This post follows a 70-residue minibinder as mutations are tried on it, and asks what each one teaches about the surface it is meant to hold. The target is the NIF system FeS cluster assembly NifU N-terminal domain-containing protein from a Planctomycetota bacterium. NifU proteins are known as scaffolds on which iron-sulfur clusters are built.

Target sequence: MPTATEPILTRAAEARLRAPRTRGAFRPIDAARRQLGLLQVADGEGQAAIAWLVDLPTGRIEDARFLAFGSRWSHPLADAFTQLAKGQLVAEACAIRPATVEAMLRDTPATAACEEGELAFIPDLQRRALAVLPLIKLLPKPAEKLVYQRKRKQDWTAADEKWLPLSLLKKIATADAAVKRVLADKAPAASHRIEGLHDDFRVVVIVSGVSASERETLGLFVTSALKAIHPDLTAELS

Starting design: MFEYEAESFLRDLVSSYPEYSEIYGIDIEDIENDKDLIIVLSHLYKKLKEEGDPEFAEILKEFLLKLKSR

The two are predicted to dock like this:
Amino acid sequence: MPTATEPILTRAAEARLRAPRTRGAFRPIDAARRQLGLLQVADGEGQAAIAWLVDLPTGRIEDARFLAFGSRWSHPLADAFTQLAKGQLVAEACAIRPATVEAMLRDTPATAACEEGELAFIPDLQRRALAVLPLIKLLPKPAEKLVYQRKRKQDWTAADEKWLPLSLLKKIATADAAVKRVLADKAPAASHRIEGLHDDFRVVVIVSGVSASERETLGLFVTSALKAIHPDLTAELS
Amino acid sequence: MFEYEAESFLRDLVSSYPEYSEIYGIDIEDIENDKDLIIVLSHLYKKLKEEGDPEFAEILKEFLLKLKSR
Repeated sequence: MPTATEPILTRAAEARLRAPRTRGAFRPIDAARRQLGLLQVADGEGQAAIAWLVDLPTGRIEDARFLAFGSRWSHPLADAFTQLAKGQLVAEACAIRPATVEAMLRDTPATAACEEGELAFIPDLQRRALAVLPLIKLLPKPAEKLVYQRKRKQDWTAADEKWLPLSLLKKIATADAAVKRVLADKAPAASHRIEGLHDDFRVVVIVSGVSASERETLGLFVTSALKAIHPDLTAELS
Repeated sequence: MFEYEAESFLRDLVSSYPEYSEIYGIDIEDIENDKDLIIVLSHLYKKLKEEGDPEFAEILKEFLLKLKSR
């Protein structure tokens, strides 16, 4: 049975939760542009991930960020750890004691900020970082040719003006309503869900309760209904 | 707490990669529950795996697994 109470954070930890100093991520291009190695690891318990930009000849961490997705303690702890790691050698950062990180979150120096168990992800990240470091190489800049590019707003048709500004979730809801209407008419016993909507126009629909030949026929009706919303919409039924 | 952590994650991601709001249509204000969040993150994961950052996609996969296990 899950607890109904949230952990009470120290004021130091709450400050980092609201205004973290090192939260974020790096893409491979961020490392490539600076001629740095990209070290990325996450802990085995799902508390946090770190991203370090490393000067490979020296082992120095030139820049560091984290993302946290565990307990409410994982954000302020990961932020404090990442702040301490920046500017150090990887070996030095991986020798930082979890207790040193915990102490940064204390409101009162004599009183521990959190329980020892909240710190366990830090040594795990350190071990994984050391294991990965010898494998890190400089990355080339990625090729630019594979990125979907949306039509410029000055070139939008009336259909584009209705469809393109919709958020992903609103596009999915709109497509779902159209598919629902087709199925209510053509296959009322079938069920469906929208599996995905890609590059603004490619709708992937999972349909259950129909034969393969029925699915092919439904695909034509669904595509026709979607094209009434926007002529570039297509459907892939599975 | 769960919704706060997930919202903060997406906000930081969108601020780091503006194309997620401009091209992929991620609008944090549209996310009302865990189902919406899982839909958005699953689309992002597939996109990153296929066209962009496979290493970052694997980190996102760990986050998705944690969300789905709740």

The shapes and the binding effects described here are all calculated; nobody has measured them. Whether any of these designs binds in reality is unknown.

In its modelled pose, the starting design lays four short helices and their loops across the target. At one end, the binder's Phe9, Phe56 and Phe63 cover greasy target residues such as Leu67 and Phe69, while its Asp12 and Glu19 form salt bridges with the target's Arg23 and Arg27. In the middle, binder helix 3 places Asp36, Ile39 and Val40 on the target's Leu169, and His43 beside Leu168, Gly196 and Leu197. Toward the other side, Ile23 rests on the target's Tyr148, and Asp30 pairs with Lys170. Each candidate below carries one or two mutations on the working design, which is replaced only when a candidate is predicted to bind better.

What happens if the loop after helix 2 changes at two places, with p.Asp27Thr and p.Ile31Trp together?

Prediction: predicted binding is much weaker, and the working design stays. Before the change, Asp27 only grazes the target's Ser167 and Ile31 only grazes Leu169. The model finds no trustworthy placement for the double mutant, so its new contacts can't be read. Such slight old contacts don't explain so large a drop, and the pair can't be separated here.

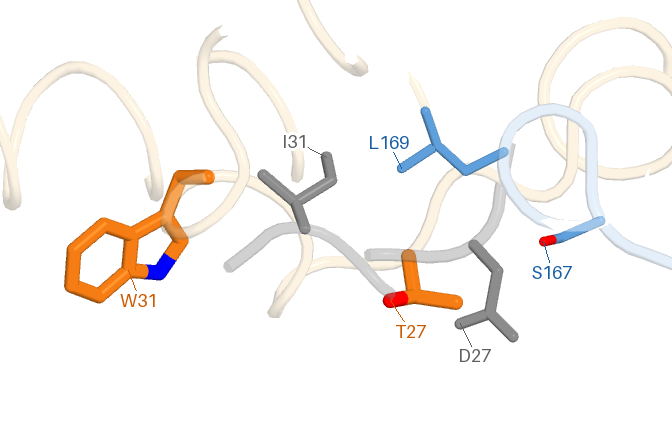
The binder's p.Asp27Thr and p.Ile31Trp near target Ser167 and Leu169, with old side chains gray, new ones orange and target residues blue, the variant laid onto the earlier design's pose. Each close-up shows one of several predicted models, with close polar atoms joined by dashes; only those that persist from model to model count as bonds in the text.

Can helix 3 trade a polar ring for a flexible greasy chain, p.His43Met, while helix 4 takes p.Ile59Leu?

Prediction: predicted binding is weaker, so neither mutation is kept. His43 starts out against the target's Leu168, Gly196 and Leu197, and its side chain hydrogen-bonds to the backbone of Leu197. Ile59 lightly touches Gln40, Ala49 and Phe69. The new pose is too uncertain to read, but a likely factor is that Met, being nonpolar, can't replace the hydrogen bond. The Ile59 change may also contribute.

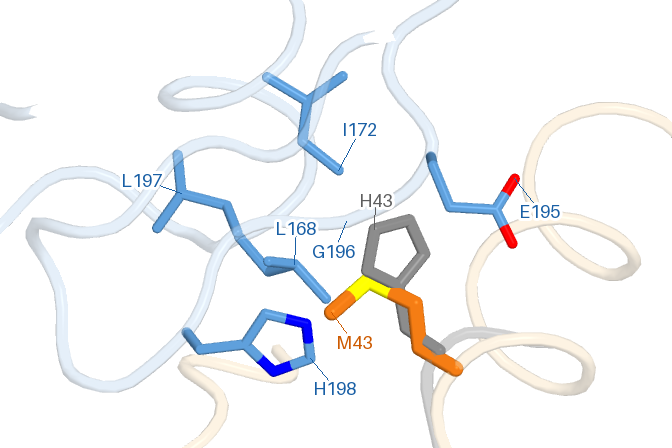
The binder's p.His43Met beside target Leu168, Gly196 and Leu197.

Does position 27 accept a purely greasy side chain, p.Asp27Leu, on its own?

Prediction: it makes predicted binding much weaker, and the working design is unchanged. Asp27 has only a faint contact with the target's Ser167, and the model offers no reliable pose once Leu takes its place. One plausible reading is that a nonpolar side chain is a poor neighbor for polar Ser167, though so weak a starting contact leaves much of the drop unexplained.

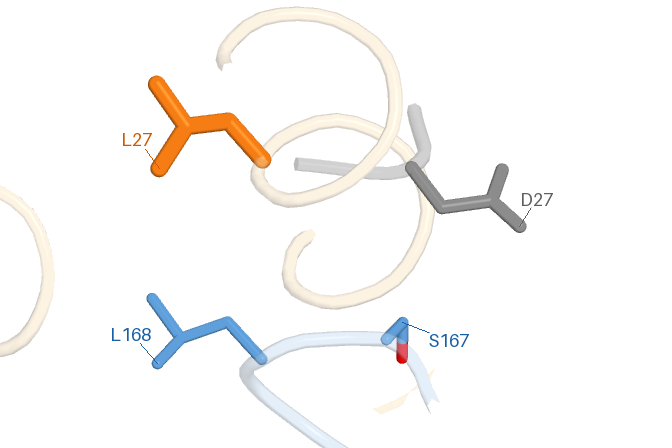
The binder's p.Asp27Leu near target Ser167 and Leu168, laid onto the earlier design's pose.

What if two polar groups go at once, with p.Glu5Val in the first loop and p.Tyr24Phe in helix 2?

Prediction: predicted binding is about the same, and the candidate is set aside. Glu5 leaves the target's His75, and Val5 settles on Phe69 and Gly70 instead. Phe24 now rests on Tyr148, where Tyr24 had only brushed Leu168. Nearby, Ile23 loses its backbone hydrogen bond to Arg150, while Lys46 gains one to His198. These gains and losses may roughly cancel.

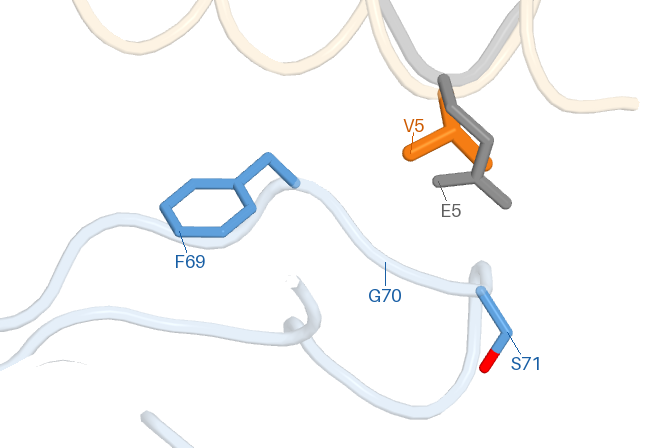
The binder's p.Glu5Val near target Phe69, Gly70 and Ser71, with the old binder laid onto the new pose.

Would a big aromatic help in the loop before helix 4, as p.Asp53Trp?

Prediction: there is no real change in predicted binding, so Asp53 stays. Asp53 sits against the target's Pro28; Trp53 covers Pro28 and also reaches Phe26 and Arg27. The extra contact is what a larger side chain should bring, yet it earns nothing in the prediction, and the contacts don't say why.

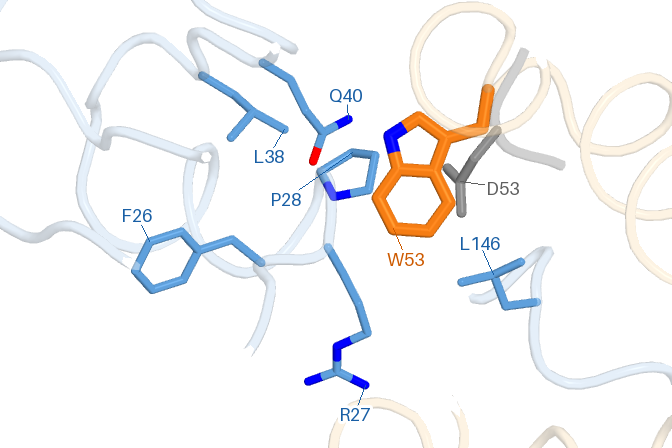
The binder's p.Asp53Trp against target Phe26, Arg27 and Pro28.

Is the very first residue doing useful work, or can it become p.Met1His?

Prediction: predicted binding holds level, and the working design keeps Met1. Met1 lies on the target's Arg72, whereas His1 makes no lasting contact at all. Ile23 also loses its contacts with Tyr148 and Arg150, while Asp30 gains packing on Lys170. The contact made by Met1 is probably dispensable.

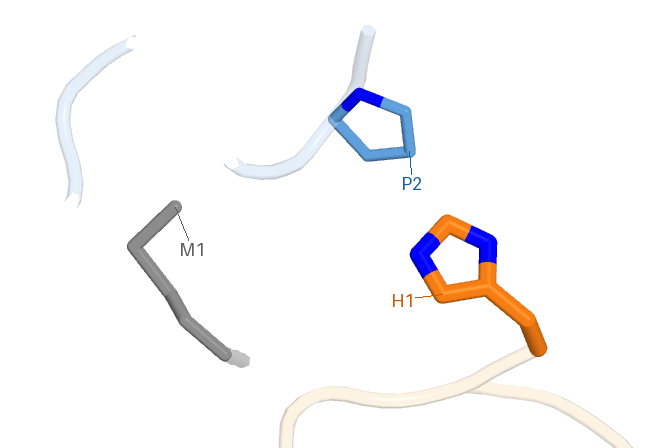
The binder's p.Met1His near target Pro2, with the old binder laid onto the new pose.

How does position 27 take to a longer side chain that is still polar, p.Asp27Gln?

Prediction: predicted binding is essentially unchanged, and Asp27 remains. Gln27 rests more firmly on the target's Ser167 than Asp27 did, but Asp30 gives up its packing on Leu169. Taken with the Leu result, this suggests that losing the negative charge is tolerable here when the replacement is polar.

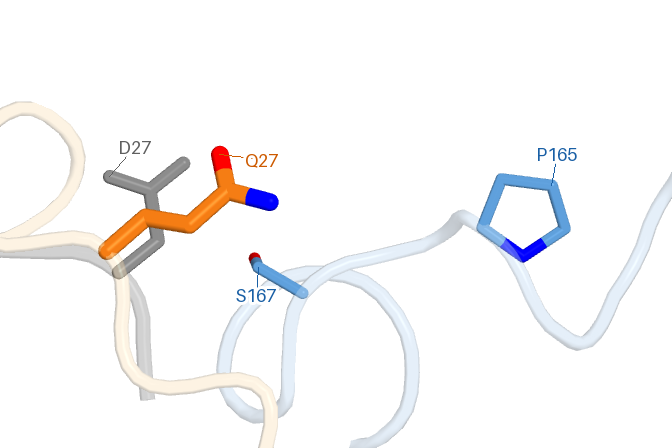
The binder's p.Asp27Gln beside target Pro165 and Ser167.

Can p.Glu5Val be paired with a smaller greasy residue in helix 4, p.Phe63Ile?

Prediction: this candidate comes out about equal in predicted binding and isn't carried forward. Val5 gives up His75 and merely grazes the target's Gly70. Ile63 still packs on Phe69, just as Phe63 did. Greasy character at position 63 may matter more than an aromatic ring, since the contact survives without one.

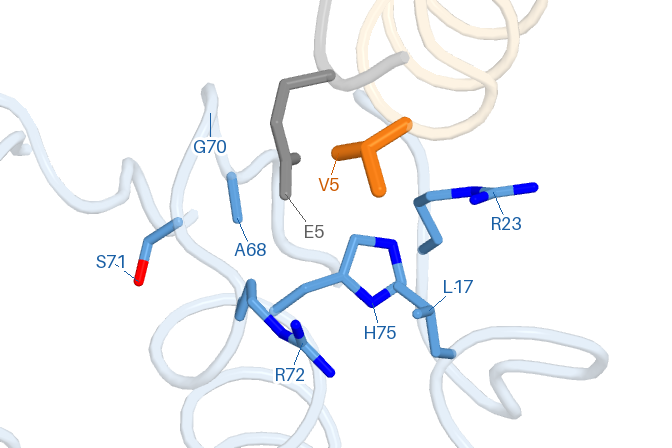
The binder's p.Glu5Val near target Gly70, Ser71 and His75.

And if position 63 keeps its ring but gains a hydroxyl, p.Phe63Tyr, alongside p.Leu41Val in helix 3?

Prediction: again predicted binding is about the same, and the working design stands. Tyr63 keeps the contact with the target's Phe69. Position 41 has no steady target contact before or after. The whole pose shifts somewhat, and Asp30 picks up packing on Lys170, so small differences are hard to assign to either mutation.

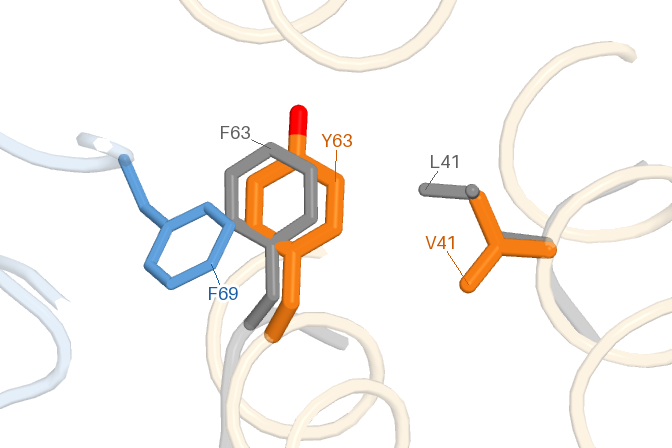
The binder's p.Phe63Tyr and p.Leu41Val, with target Phe69 drawn.

What does a large greasy side chain do near the end of helix 1, as p.Ser16Ile?

Prediction: predicted binding is much stronger, and this candidate becomes the working design. Ser16 barely met the target's Ala25. Ile16 packs on Ala25, Arg27 and Leu67, and its backbone now hydrogen-bonds to Arg27. Tyr24 also gains a backbone-to-backbone hydrogen bond with Leu168, although Asp30 loses its packing on Leu169. The likely reason is size and greasiness: Ile fills space that small, polar Ser left open.

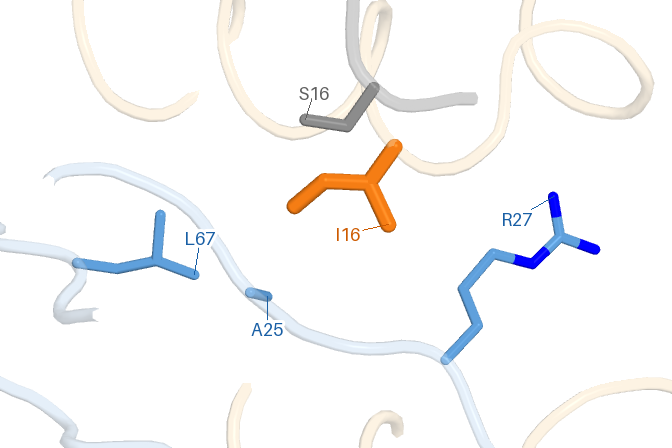
The binder's p.Ser16Ile against target Ala25, Arg27 and Leu67.

With Ile16 in place, can position 27 turn positive, p.Asp27Lys, while helix 3 takes p.Glu51Pro?

Prediction: predicted binding is weaker, so both mutations are dropped. Lys27 does pack on the target's Ser167, as Gln27 did, so that contact alone doesn't secure a good result. Pro51 loses the light touch Glu51 had on Lys145 and Leu146. Which mutation costs more can't be told from this pair.

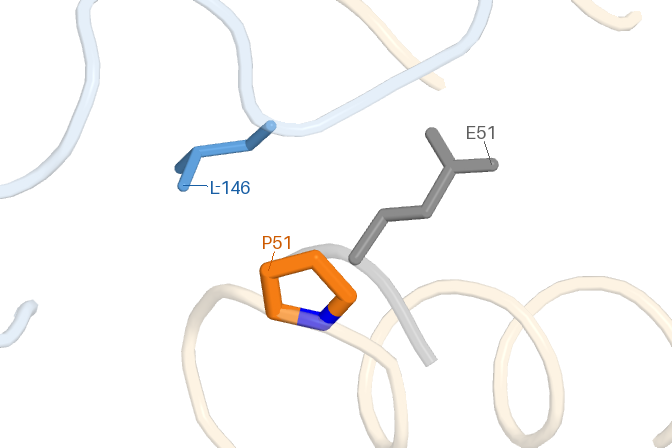
The binder's p.Glu51Pro near target Leu146.

What if the charge flips at position 30, p.Asp30Lys, and is removed at position 51, p.Glu51Ala?

Prediction: the result is much weaker predicted binding, and the working design stays. Asp30 had a hydrogen bond to the target's Ser167 and a salt bridge with Lys170, while Glu51 only grazed Lys145 and Leu146. No dependable pose emerges for the new pair. Repulsion between Lys30 and the target's positive Lys170 is a reasonable suspect, though Ala51 may share the blame.

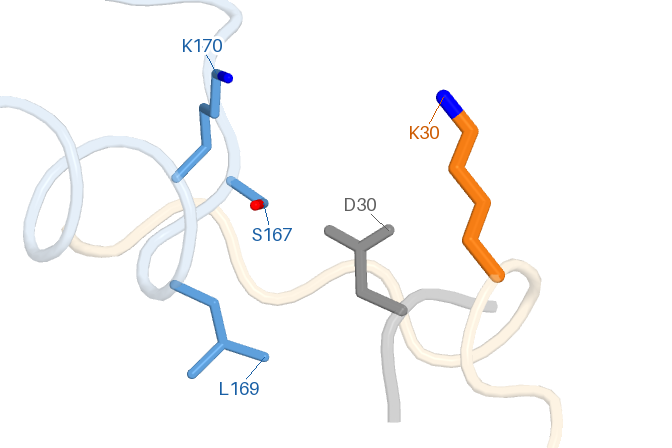
The binder's p.Asp30Lys facing target Ser167, Leu169 and Lys170.

Does Arg fare any differently at that position, as p.Asp30Arg, with p.Ile23Gln in helix 2?

Prediction: predicted binding is weaker, and neither mutation is adopted. Gln23 keeps both the packing on the target's Tyr148 and the backbone hydrogen bond to Arg150. Arg30, by contrast, has no steady contact, so the links to Ser167 and Lys170 are gone. Like charges at Arg30 and Lys170 probably hurt, but Gln23 can't be cleared.

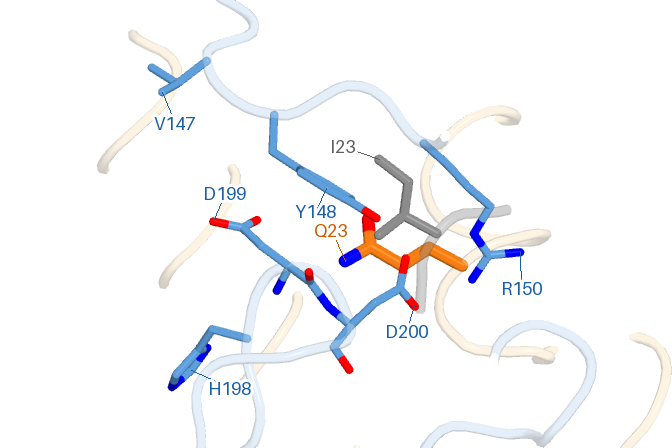
The binder's p.Ile23Gln near target Tyr148 and Arg150.

Can the working design do without its Ile16 if p.Ile16Ser comes with p.Glu5Asn?

Prediction: predicted binding is much weaker, and Ile16 stays. Ser16 hydrogen-bonds through its side chain to the backbone of the target's Ala25, but the packing on Ala25, Arg27 and Leu67 disappears. Asn5 trades Glu5's broader contacts for hydrogen bonds to the backbone of Gly70 and Ser71. The lost greasy cover at position 16 is the likelier cause, given the gain seen when Ser16 alone became Ile.

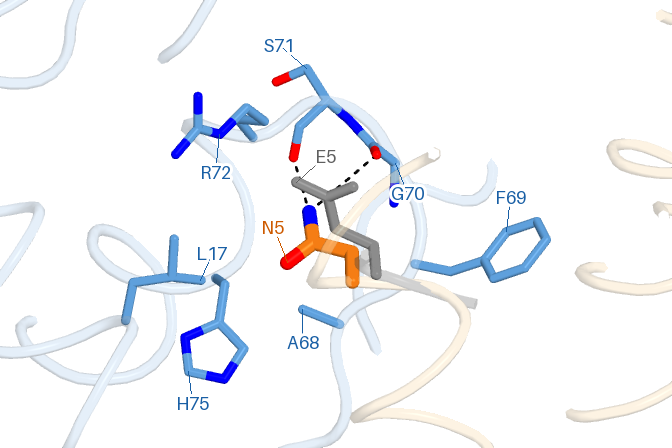
The binder's p.Glu5Asn near target Gly70, Ser71 and Arg72.

Is a small greasy residue enough there, p.Ile16Ala, with p.Glu62Asn in helix 4?

Prediction: it yields much weaker predicted binding, so the working design is kept. Ala16 hardly reaches the target's Ala25, and Asn62 loses the packing Glu62 had on Ala42. Tyr17 gains contacts with Ala25, Phe26 and Arg27, which evidently don't make up the difference. Ala is probably too small to fill the space Ile covers, although Asn62 is a second possible cause.

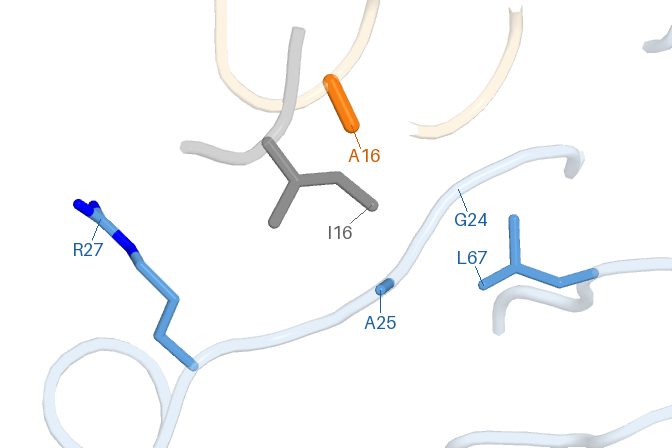
The binder's p.Ile16Ala near target Ala25, Arg27 and Leu67.

What does an aromatic ring do at position 23, p.Ile23Phe, together with p.Lys46Arg in helix 3?

Prediction: predicted binding is stronger, and both mutations enter the working design. Phe23 packs on the target's Tyr148 as Ile23 did, adds Arg150 and keeps the backbone hydrogen bond there. Arg46 packs on His198 and now hydrogen-bonds to it, though it sits near positive Arg202. Asp30 loses its links to Ser167 and Lys170. Added aromatic contact from Phe23 may help, but the credit is shared with Arg46.

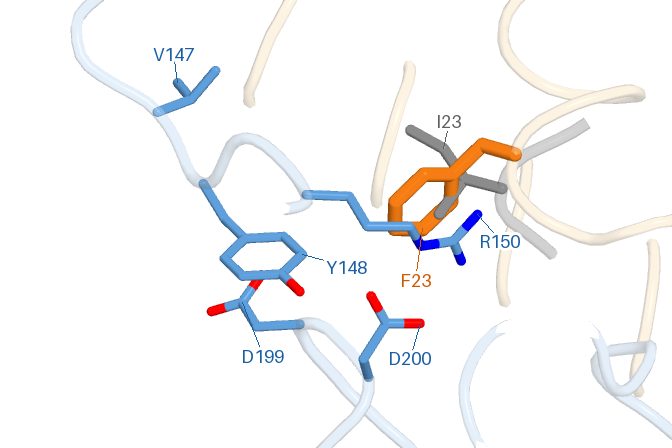
The binder's p.Ile23Phe against target Tyr148 and Arg150.

What follows from p.Glu5Ser in the first loop and p.Ile39Leu in helix 3?

Prediction: predicted binding is stronger once more, and the working design takes both. Leu39 keeps the packing on the target's Leu169 and adds Ile172. Ser5 has no steady contact, but Glu5 had by then only grazed residues 69 to 72. Elsewhere, hydrogen bonds from Ser8 to Arg23 and from Lys66 to Gly46 are lost. The extra greasy contact at position 39 is a plausible source of the gain, though the two mutations aren't separated.

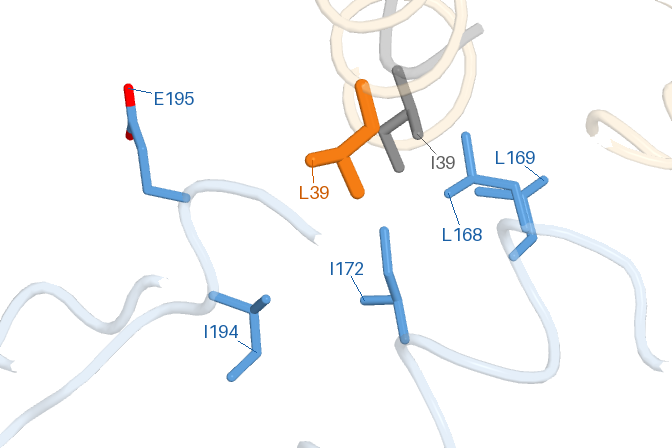
The binder's p.Ile39Leu against target Leu169 and Ile172.

That last candidate is the best of the series, with much stronger predicted binding than the starting design. It carries Ser5, Ile16, Phe23, Leu39 and Arg46.

Final design: MFEYSAESFLRDLVSIYPEYSEFYGIDIEDIENDKDLILVLSHLYRKLKEEGDPEFAEILKEFLLKLKSR

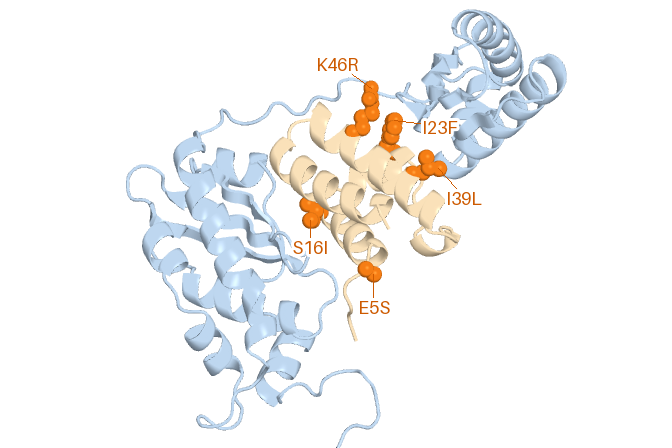
The whole final complex, with the target pale blue, the binder pale orange and the side chains that differ from the start shown as orange spheres.

What does this target want from a binder? The clearest answer is at position 16, where the predictions favor a large greasy side chain against the target's Ala25 and Arg27. Ser is much poorer there, and Ala looks too small, though it was tried only with a second mutation.

Helix 3 needs greasy side chains over the target's Leu169. Leu39, which also reaches Ile172, appears in a better candidate, but alongside Ser5. His43 is worth keeping for its hydrogen bond to the backbone of Leu197; its replacement by Met came with another change. At position 23, an aromatic on Tyr148 and Arg150 looks promising, with Arg46 sharing the credit.

Charge deserves care. Asp12 and Glu19 still pair with the target's Arg23 and Arg27 in the final model, and neither was tested. Near Lys170, avoid a positive residue at position 30: both attempts came out weaker, each with a partner mutation. Asp30 itself may not need its direct contacts, since predicted binding rose even as they vanished. At position 27, avoid Leu; Gln is tolerated.

Other places are forgiving. Positions 1 and 53 accept change with little predicted effect, position 63 seems to accept Ile or Tyr over Phe69, and position 5 tolerates Val. More contact there isn't necessarily better: Trp53 touches more of the target and gains nothing in the prediction.